Engineer: The target is an antitoxin epsilon/PezA domain-containing protein from Fusobacterium: MDSLYEVSQINEVNREGAAQILAKYRRYKENNNLKDGDNLVLDELENELVILYNSAFHPKTIKEAEKNENQLKLLHKIINKLTERK

The starting antibody Fv is: VH: EVQLQQSGAELVKPGASVKLSCTASGFEDDFSATHWVKQRPEQGLEWIGRITLLNGDAKYDPKFQGKATITADTSSNAAYLQLSSLTSEDTAVYFCARPNAPVQYWGQGTLVTVSS VL: DIVLTQSPASLAVSLGQRATISCRASESLEFDGKNYLHWYQQKPGQPPKLLIYRASNLASGIPTRFSGSGSRTDFTLTINPVEADDVATYYCQQVYSPPRAFGGGTKLEIK

A model of the two together, with the target as the first chain:
Amino acid sequence: MDSLYEVSQINEVNREGAAQILAKYRRYKENNNLKDGDNLVLDELENELVILYNSAFHPKTIKEAEKNENQLKLLHKIINKLTERK
Amino acid sequence: EVQLQQSGAELVKPGASVKLSCTASGFEDDFSATHWVKQRPEQGLEWIGRITLLNGDAKYDPKFQGKATITADTSSNAAYLQLSSLTSEDTAVYFCARPNAPVQYWGQGTLVTVSS
Amino acid sequence: DIVLTQSPASLAVSLGQRATISCRASESLEFDGKNYLHWYQQKPGQPPKLLIYRASNLASGIPTRFSGSGSRTDFTLTINPVEADDVATYYCQQVYSPPRAFGGGTKLEIK
């Protein structure tokens, strides 16, 4: 039962992080006049972020929450790399 | 120019394992995911899972946990699907798919036949 | 897991007429104003082909006689007018929550 509080804290950070990255990605698309379907690679990354955001609403083990955190860091790195390109 | 080439058809016995390949050419990025999809004869599509080539992270439908293992090799620009402990229910065509702007590409499919 | 129910399982449509295919999700596929549902066409002996992305966006190279509509749990693929080249099975797929399940398919034939 101590792990439920700990899992909840990690999940909240993951949900907030996914939301922040999604907002950054959507702002990037808006600034570059990209519509859904214009770049399916970018749209697939958005799908992965939505999946991670929704995963934060399910009860999880600490291991599962840490896996989600690592995946979020990866997607953040990829999104940063893409938004830095000219 | 952009294509996914899948390995050839397999005829295997129950209880064996098989490893299918999906090799990308002409893709401009190295971080997009490769997805695997199963289709049994005259039946619908089932999503097995996906892997990103950047770090080799795989995610699966729980139905395929323990049955399927998805791996990748960045040096050969290939993804692999390994199926273990084969049964007649594993007889199917297996497709790989990968996005590339603005088109989503699919391999031609690999038929796996598990003969009793 | 999210279940997608397609209807009808098959339909026959005259050339030049409208075909309407339904996909219903057991849970909403909407996130932040977008609906995470794709449509695919598959002809016999071929891999699937993406037609519609996120409910209503036409994929590159797909004719405008294909269109998608709907939101949350109820989605529609419309083909108008139907041409001979459209004989295929059509699938919806949700990309909202894993597993990325497909619908059961709808087979379109020319009557």
């Amino acid at each position: 039962m101590d792990s439920l509080y700990e899992v909840s804290q990690i999940n909240e950070v993951n949900r907030e992080g996914a939301a922040q990255i999604l907002a950054k990605y959507r702002r990037y698309k808006e600034n570059n006049n990209l519509k859904d379907g214009d770049n399916l690679v970018l749209d697939e990354l958005e799908n992965e972020l939505v999946i991670l955001y929704n995963s934060a609403f399910h009860p999880k083990t600490i291991k599962e929450a840490e896996k989600n955190e690592n995946q979020l860091k990866l997607l953040h790195k990829i999104i940063n790399k893409l938004t830095e390109r000219k | 120019e952009v294509q996914l080439q899948q390995s050839g058809a397999e005829l295997v016995k129950p209880g064996a394992s098989v490893k299918l390949s999906c090799t990308a050419s002409g893709f401009e990025d190295d971080f997009s995911a490769t997805h695997w999809v199963k289709q049994r004869p005259e039946q619908g599509l089932e999503w097995i899972g996906r892997i990103t080539l950047l770090n080799g992270d795989a995610k699966y439908d729980p139905k395929f946990q323990g049955k399927a293992t998805i791996t990748a090799d960045t040096s050969s620009n290939a993804a692999y699907l390994q199926l273990s402990s084969l049964t007649s229910e594993d007889t199917a065509v297996y497709f790989c798919a990968r996005p590339n702007a603005p088109v989503q590409y699919w391999g031609q499919g690999t038929l796996v036949t598990v003969s009793s | 897991d999210i279940v997608l129910t397609q209807s009808p399982a098959s339909l026959a449509v005259s050339l030049g007429q409208r075909a309407t295919i339904s996909c219903r999700a057991s849970e909403s596929l909407e996130f932040d104003g977008k609906n995470y549902l794709h449509w695919y066409q598959q002809k016999p002996g071929q891999p699937p082909k993406l037609l519609i992305y996120r409910a209503s966006n036409l994929a590159s190279g797909i004719p405008t006689r294909f269109s998608g509509s709907g939101s949350r749990t109820d989605f529609t693929l419309t083909i108008n007018p139907v041409e001979a080249d459209d004989v295929a099975t059509y699938y919806c797929q949700q990309v909202y929550s894993p597993p990325r399940a497909f619908g059961g398919g709808t087979k379109l034939e020319i009557k």

Analyst: All structures and binding outcomes here are computed predictions, and none has been measured.

Engineer: Numbering each chain sequentially, with H: for heavy, L: for light and target residues unprefixed, what do H:N55M, L:F31V, L:Y36G and L:N57R do together?

Analyst: H:N55 touches L74 and L:N57 touches D36. In CDR-L1, L:F31 rests against L22, V50 and Y53, while L:Y36 contacts N47 and V50 and hydrogen-bonds to R26 and E46. Predicted affinity decreases sharply, with no reliable complex. Removing neighbouring aromatic rings may cost too much packing, but no replacement can be singled out.

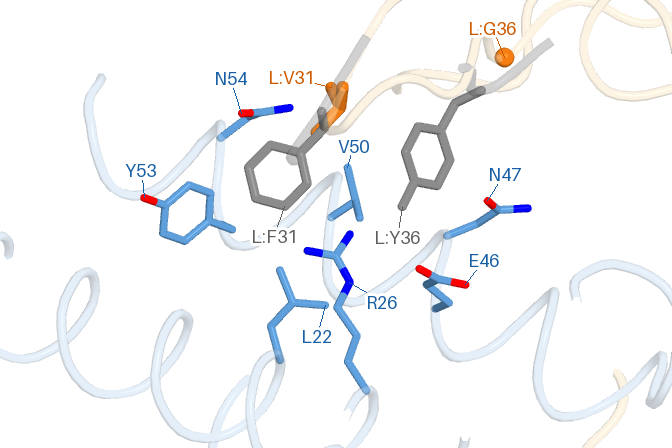
L:F31V and L:Y36G near target L22, R26, E46, V50 and Y53, with old side chains gray, new ones orange and target residues blue. The close-ups each come from a single predicted structure, whose polar contacts are dashed; a bond that most other predictions lack is treated as absent in the text.

Engineer: What about L:R54H in CDR-L2?

Analyst: The arginine forms salt bridges with D36, D43 and E46 and hydrogen-bonds to N47 and the D43 backbone. This step ranks far worse than the start, and its placement is uncertain. Histidine, shorter and mostly neutral, probably cannot span that acidic patch.

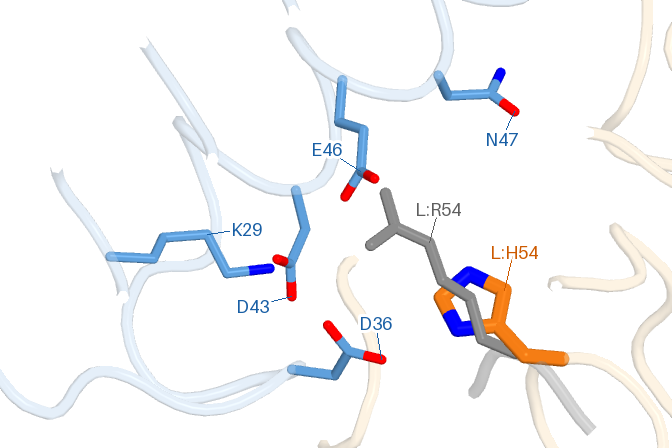
L:R54H with target K29, D36, D43, E46 and N47.

Engineer: And H:P99R in CDR-H3?

Analyst: The proline sits against L40, V41 and E44. Predicted affinity is essentially unchanged, so the start remains the running best. Arginine still touches L40 and E44 and bonds to the L40 backbone, but L:R100 loses its salt bridge with E44. Gains and losses may cancel.

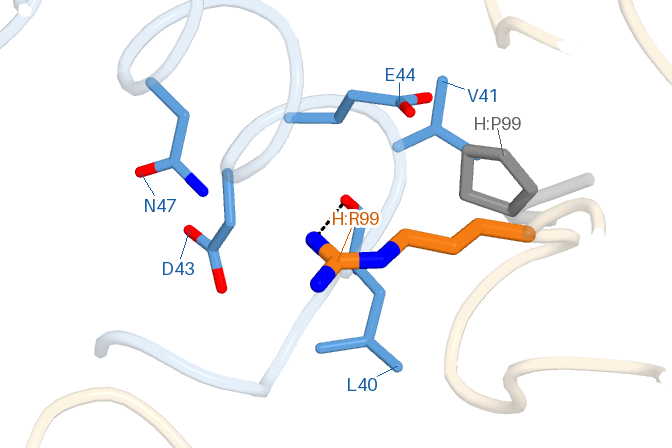
H:P99R beside target L40, V41 and E44.

Engineer: How does H:A101Y with L:Y53W fare?

Analyst: H:A101, in CDR-H3, touches N39. Framework residue L:Y53 contacts D36, L40 and D43 and hydrogen-bonds to N47 and the D43 backbone. The pair is expected to hurt badly and is dropped. No dependable binding mode emerges, perhaps because one or both larger rings crowd the interface.

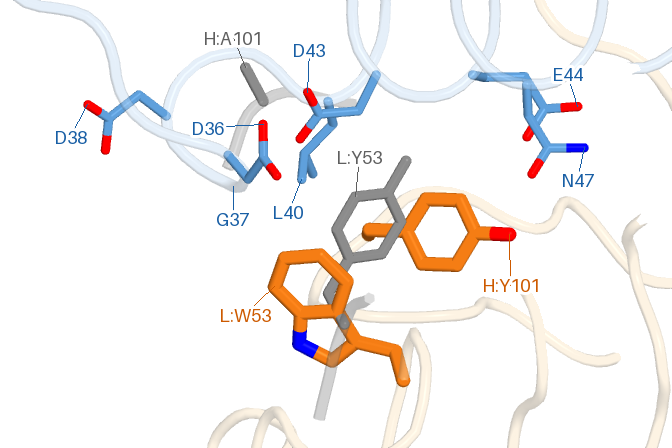
L:Y53W and H:A101Y near target D36, L40, D43 and N47.

Engineer: What does H:A101G do?

Analyst: It removes the methyl group of the alanine touching N39. The variant is predicted to bind more tightly and becomes the running best. Glycine forms a backbone-to-backbone hydrogen bond with L40, and H:H35 settles against E44, although L:R54 loses its bridge to D43. Glycine's small size and flexibility likely let the main chain approach.

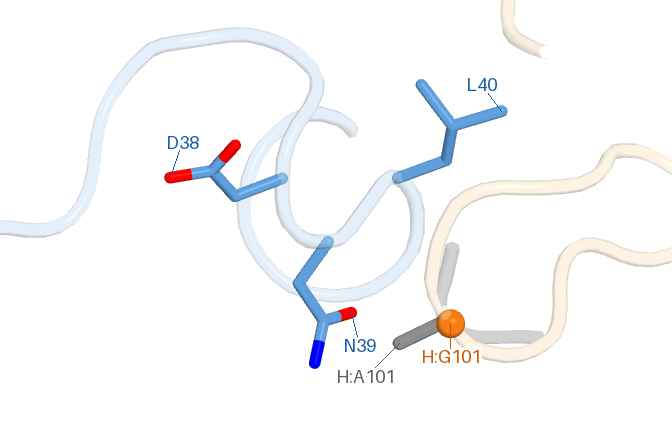
H:A101G beside target D38, N39 and L40.

Engineer: On that background, what about H:F31P, L:D32S, L:Y36I and L:R54Y?

Analyst: H:F31, in CDR-H1, touches V41 and I78, and L:D32 pairs with R26. L:Y36 bonds to R26 and E46, and L:R54 bridges D36 and E46. The combination ranks worse and is set aside. Proline touches I78 and L82, serine hydrogen-bonds to R26, and isoleucine only grazes N47. Tyrosine keeps the arginine's hydrogen bonds to N47 and the D43 backbone, so a complex can be modelled without that charge. The missing salt bridges may still contribute to the decline.

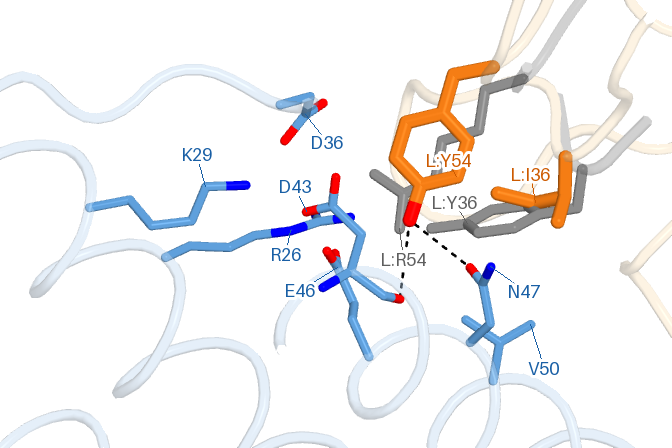
L:R54Y and L:Y36I near target R26, D36, D43, E46 and N47.

Engineer: Suppose we combine H:D29H, H:G101P, L:Y53F and L:Y96M.

Analyst: H:D29 touches V41. H:G101 bonds to the L40 backbone, L:Y53 to the backbones of D36 and G37, and L:Y96, in CDR-L3, to N54. Predicted affinity decreases, leaving the running best unchanged. Histidine finds no steady partner, proline touches N39 and V41, phenylalanine keeps nonpolar contacts, and methionine only brushes the target. Proline has no backbone NH and phenylalanine no hydroxyl, so lost hydrogen bonding is a plausible shared cause.

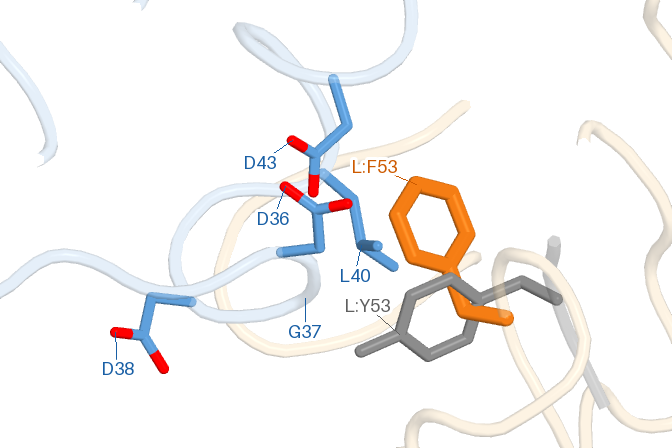
L:Y53F near target D36, G37, L40 and D43.

Engineer: Does H:V103R in CDR-H3 matter?

Analyst: The valine only skims L40. The step ranks about level and is not kept. Arginine skims L40 too, apparently finding no partner for its charge.

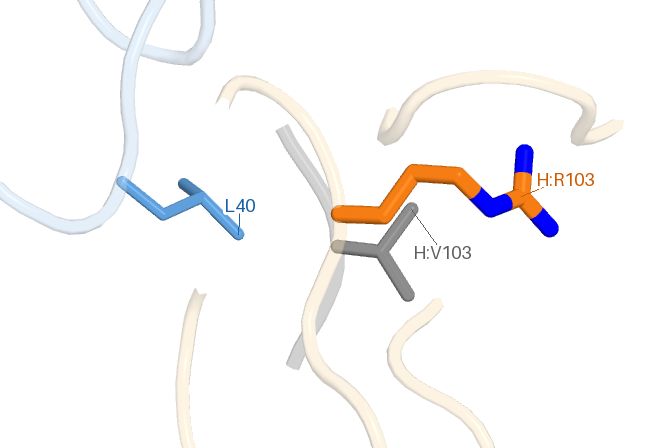
H:V103R beside target L40.

Engineer: And H:N100F in the same loop?

Analyst: The asparagine is just within reach of V41. Predicted affinity holds steady, so the running best stands. The ring makes equally faint contact, suggesting little to gain from bulk here. Elsewhere, L:Y96 loses its hydrogen bond to N54.

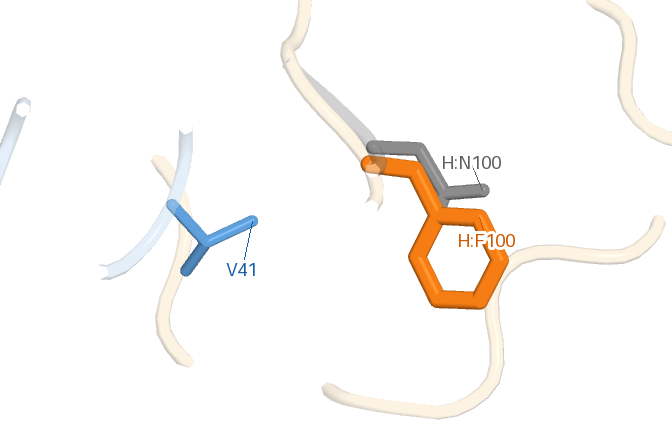
H:N100F beside target V41.

Engineer: What happens with H:N100Q plus L:Y96L?

Analyst: These replace the asparagine near V41 and the tyrosine bonded to N54. Together they are expected to help, and both enter the running best. Glutamine grazes V41 and leucine grazes V50, I51 and N54, which hardly explains the gain. Elsewhere, H:F31 trades V41 for K81 and L82, and L:Y36 loses its bond to E46. Neither replacement can take the credit alone.

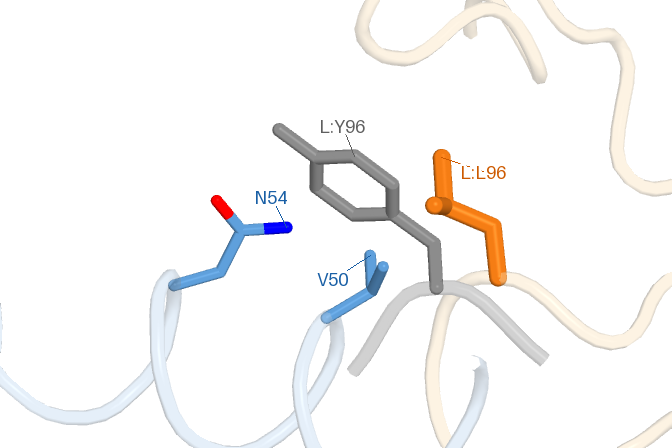
L:Y96L near target V50 and N54.

Engineer: How about H:D57N with L:Y36L?

Analyst: H:D57, in CDR-H2, hydrogen-bonds to Q71, and L:Y36 now leans on N47. This variant is predicted to bind more weakly and is discarded. Both contacts survive the replacements, so the cause is unclear. Every step replacing L:Y36 so far ranks worse, though always alongside other changes.

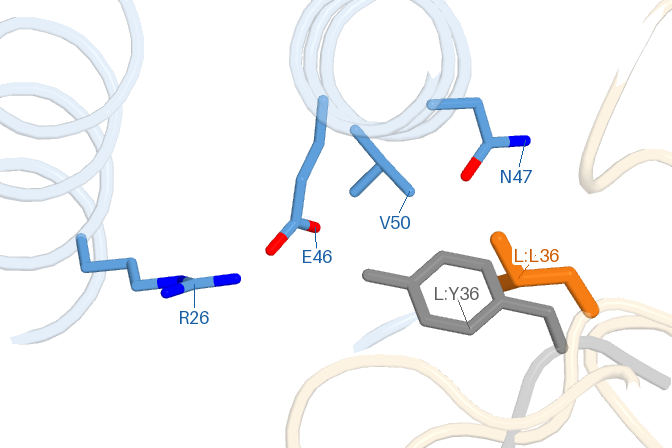
L:Y36L near target R26, E46, N47 and V50.

Engineer: What does L:F31N do alone?

Analyst: The phenylalanine covers L22, V50 and Y53. Its replacement is expected to hurt, so the ring stays. Asparagine reaches only V50, and this hydrophobic patch between helices probably needs a larger nonpolar partner.

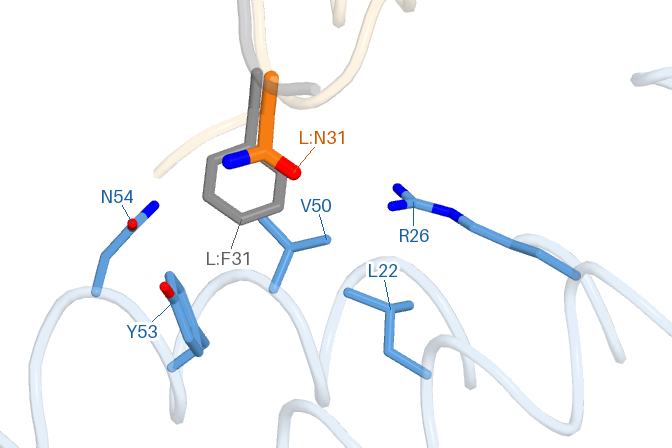
L:F31N with target L22, V50 and Y53.

Engineer: And H:P99V?

Analyst: The proline still lies against L40, V41 and E44. Predicted affinity increases, making this the running best. Valine touches the same residues, while L:Y36 regains its bond to E46 and L:R54 gains one to Y25. Arginine gives no benefit here, so a compact nonpolar side chain without proline's constraint may seat the loop better.

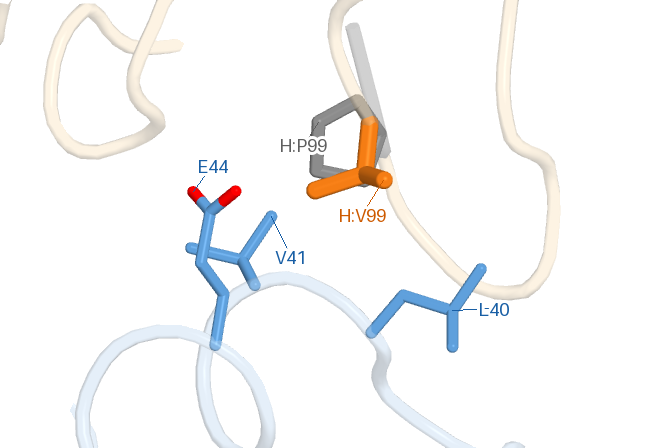
H:P99V against target L40, V41 and E44.

Engineer: What about H:S32L with H:G101L?

Analyst: H:S32, in CDR-H1, touches V41, and H:G101 bonds to the L40 backbone. The pair ranks far worse and is dropped, with no trustworthy complex to inspect. Crowding at H:101 would fit the tyrosine and proline results, but H:S32L could also be responsible.

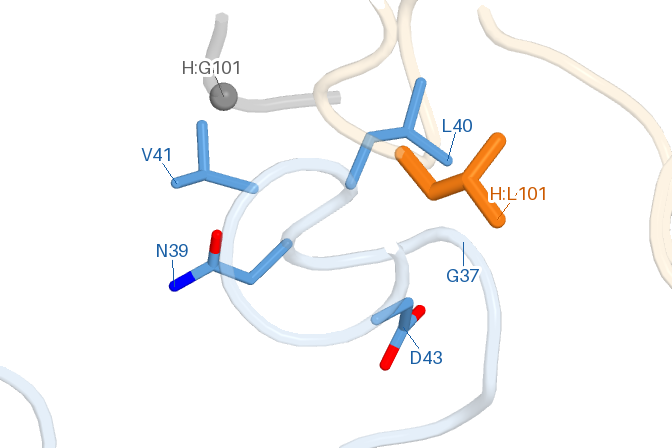
H:G101L, with the variant laid onto the earlier design's pose, near target N39, L40 and V41.

Engineer: What do H:A33T, H:A58T, H:P102V and H:V103R do together?

Analyst: H:A33 in CDR-H1 grazes E44, H:A58 in CDR-H2 has no steady partner, H:P102 touches D38, and H:V103 skims L40. The set is predicted to bind more tightly and is kept. The pose shifts: H:T33 hydrogen-bonds to E44 as H:H35 lets go, and also touches E48. H:T58 bonds to K67, H:R103 rests on L40, and H:V102 makes only light contacts. H:F31 leaves K81 and L82 for V41, E44 and L45. The new polar bonds may help, but the credit belongs to the group, and H:V103R is neutral alone on an earlier background.

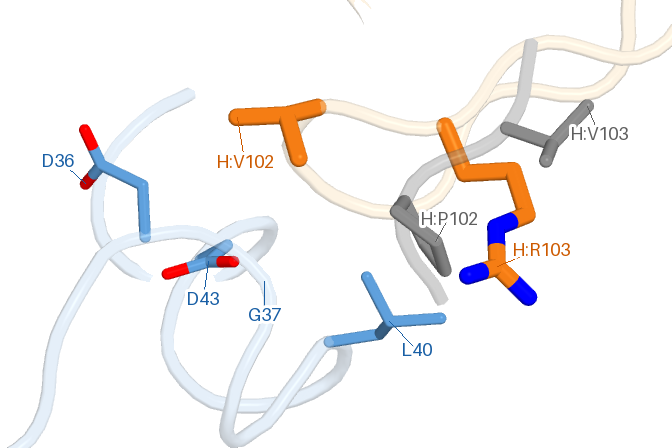
H:P102V and H:V103R near target D36, G37, L40 and D43, with the old binder laid onto the new pose.

Engineer: Which design comes out best overall?

Analyst: That last one, which ranks far better than the start and has a confidently predicted interface. It carries H:A33T, H:A58T, H:P99V, H:N100Q, H:A101G, H:P102V, H:V103R and L:Y96L: VH: EVQLQQSGAELVKPGASVKLSCTASGFEDDFSTTHWVKQRPEQGLEWIGRITLLNGDTKYDPKFQGKATITADTSSNAAYLQLSSLTSEDTAVYFCARVQGVRQYWGQGTLVTVSS VL: DIVLTQSPASLAVSLGQRATISCRASESLEFDGKNYLHWYQQKPGQPPKLLIYRASNLASGIPTRFSGSGSRTDFTLTINPVEADDVATYYCQQVLSPPRAFGGGTKLEIK

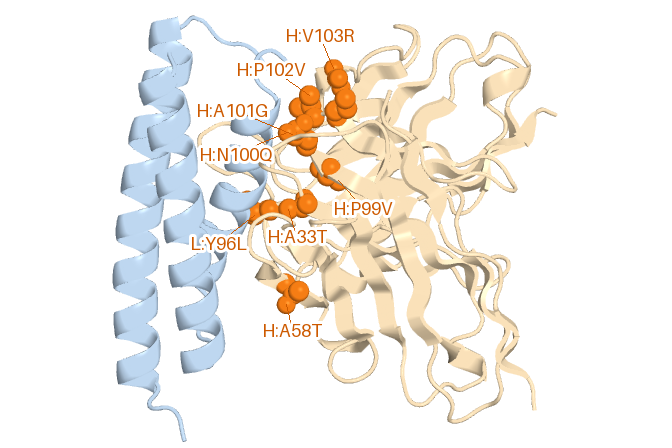
The final complex, with the target pale blue, the binder pale orange and side chains that differ from the start as orange spheres.

Engineer: What does this target want from a binder?

Analyst: The predictions favor positive charges facing its acidic residues: L:R54 at D36 and E46, L:K34 at E46, and H:R50 and L:R100 at E48, with L:D32 answering R26. They favor aromatic cover on hydrophobic patches, with L:F31 over L22, V50 and Y53, and H:F31 over V41, L45, L75 and I78. Of these, only L:R54 and L:F31 are tested singly.

In CDR-H3, they favor compact valine at H:99 and glycine at H:101, whose backbone bonds to E44 and N47 in the final model. Hydroxyl-bearing residues at H:33, H:58, L:36 and L:53 supply hydrogen bonds, though that evidence comes from combined steps.

They argue against histidine at L:54, a small polar residue at L:31 and, less certainly, bulk at H:101 or loss of the tyrosines at L:36 and L:53. Extra size or charge at the edge, as at H:100 and H:103, brings no predicted gain by itself.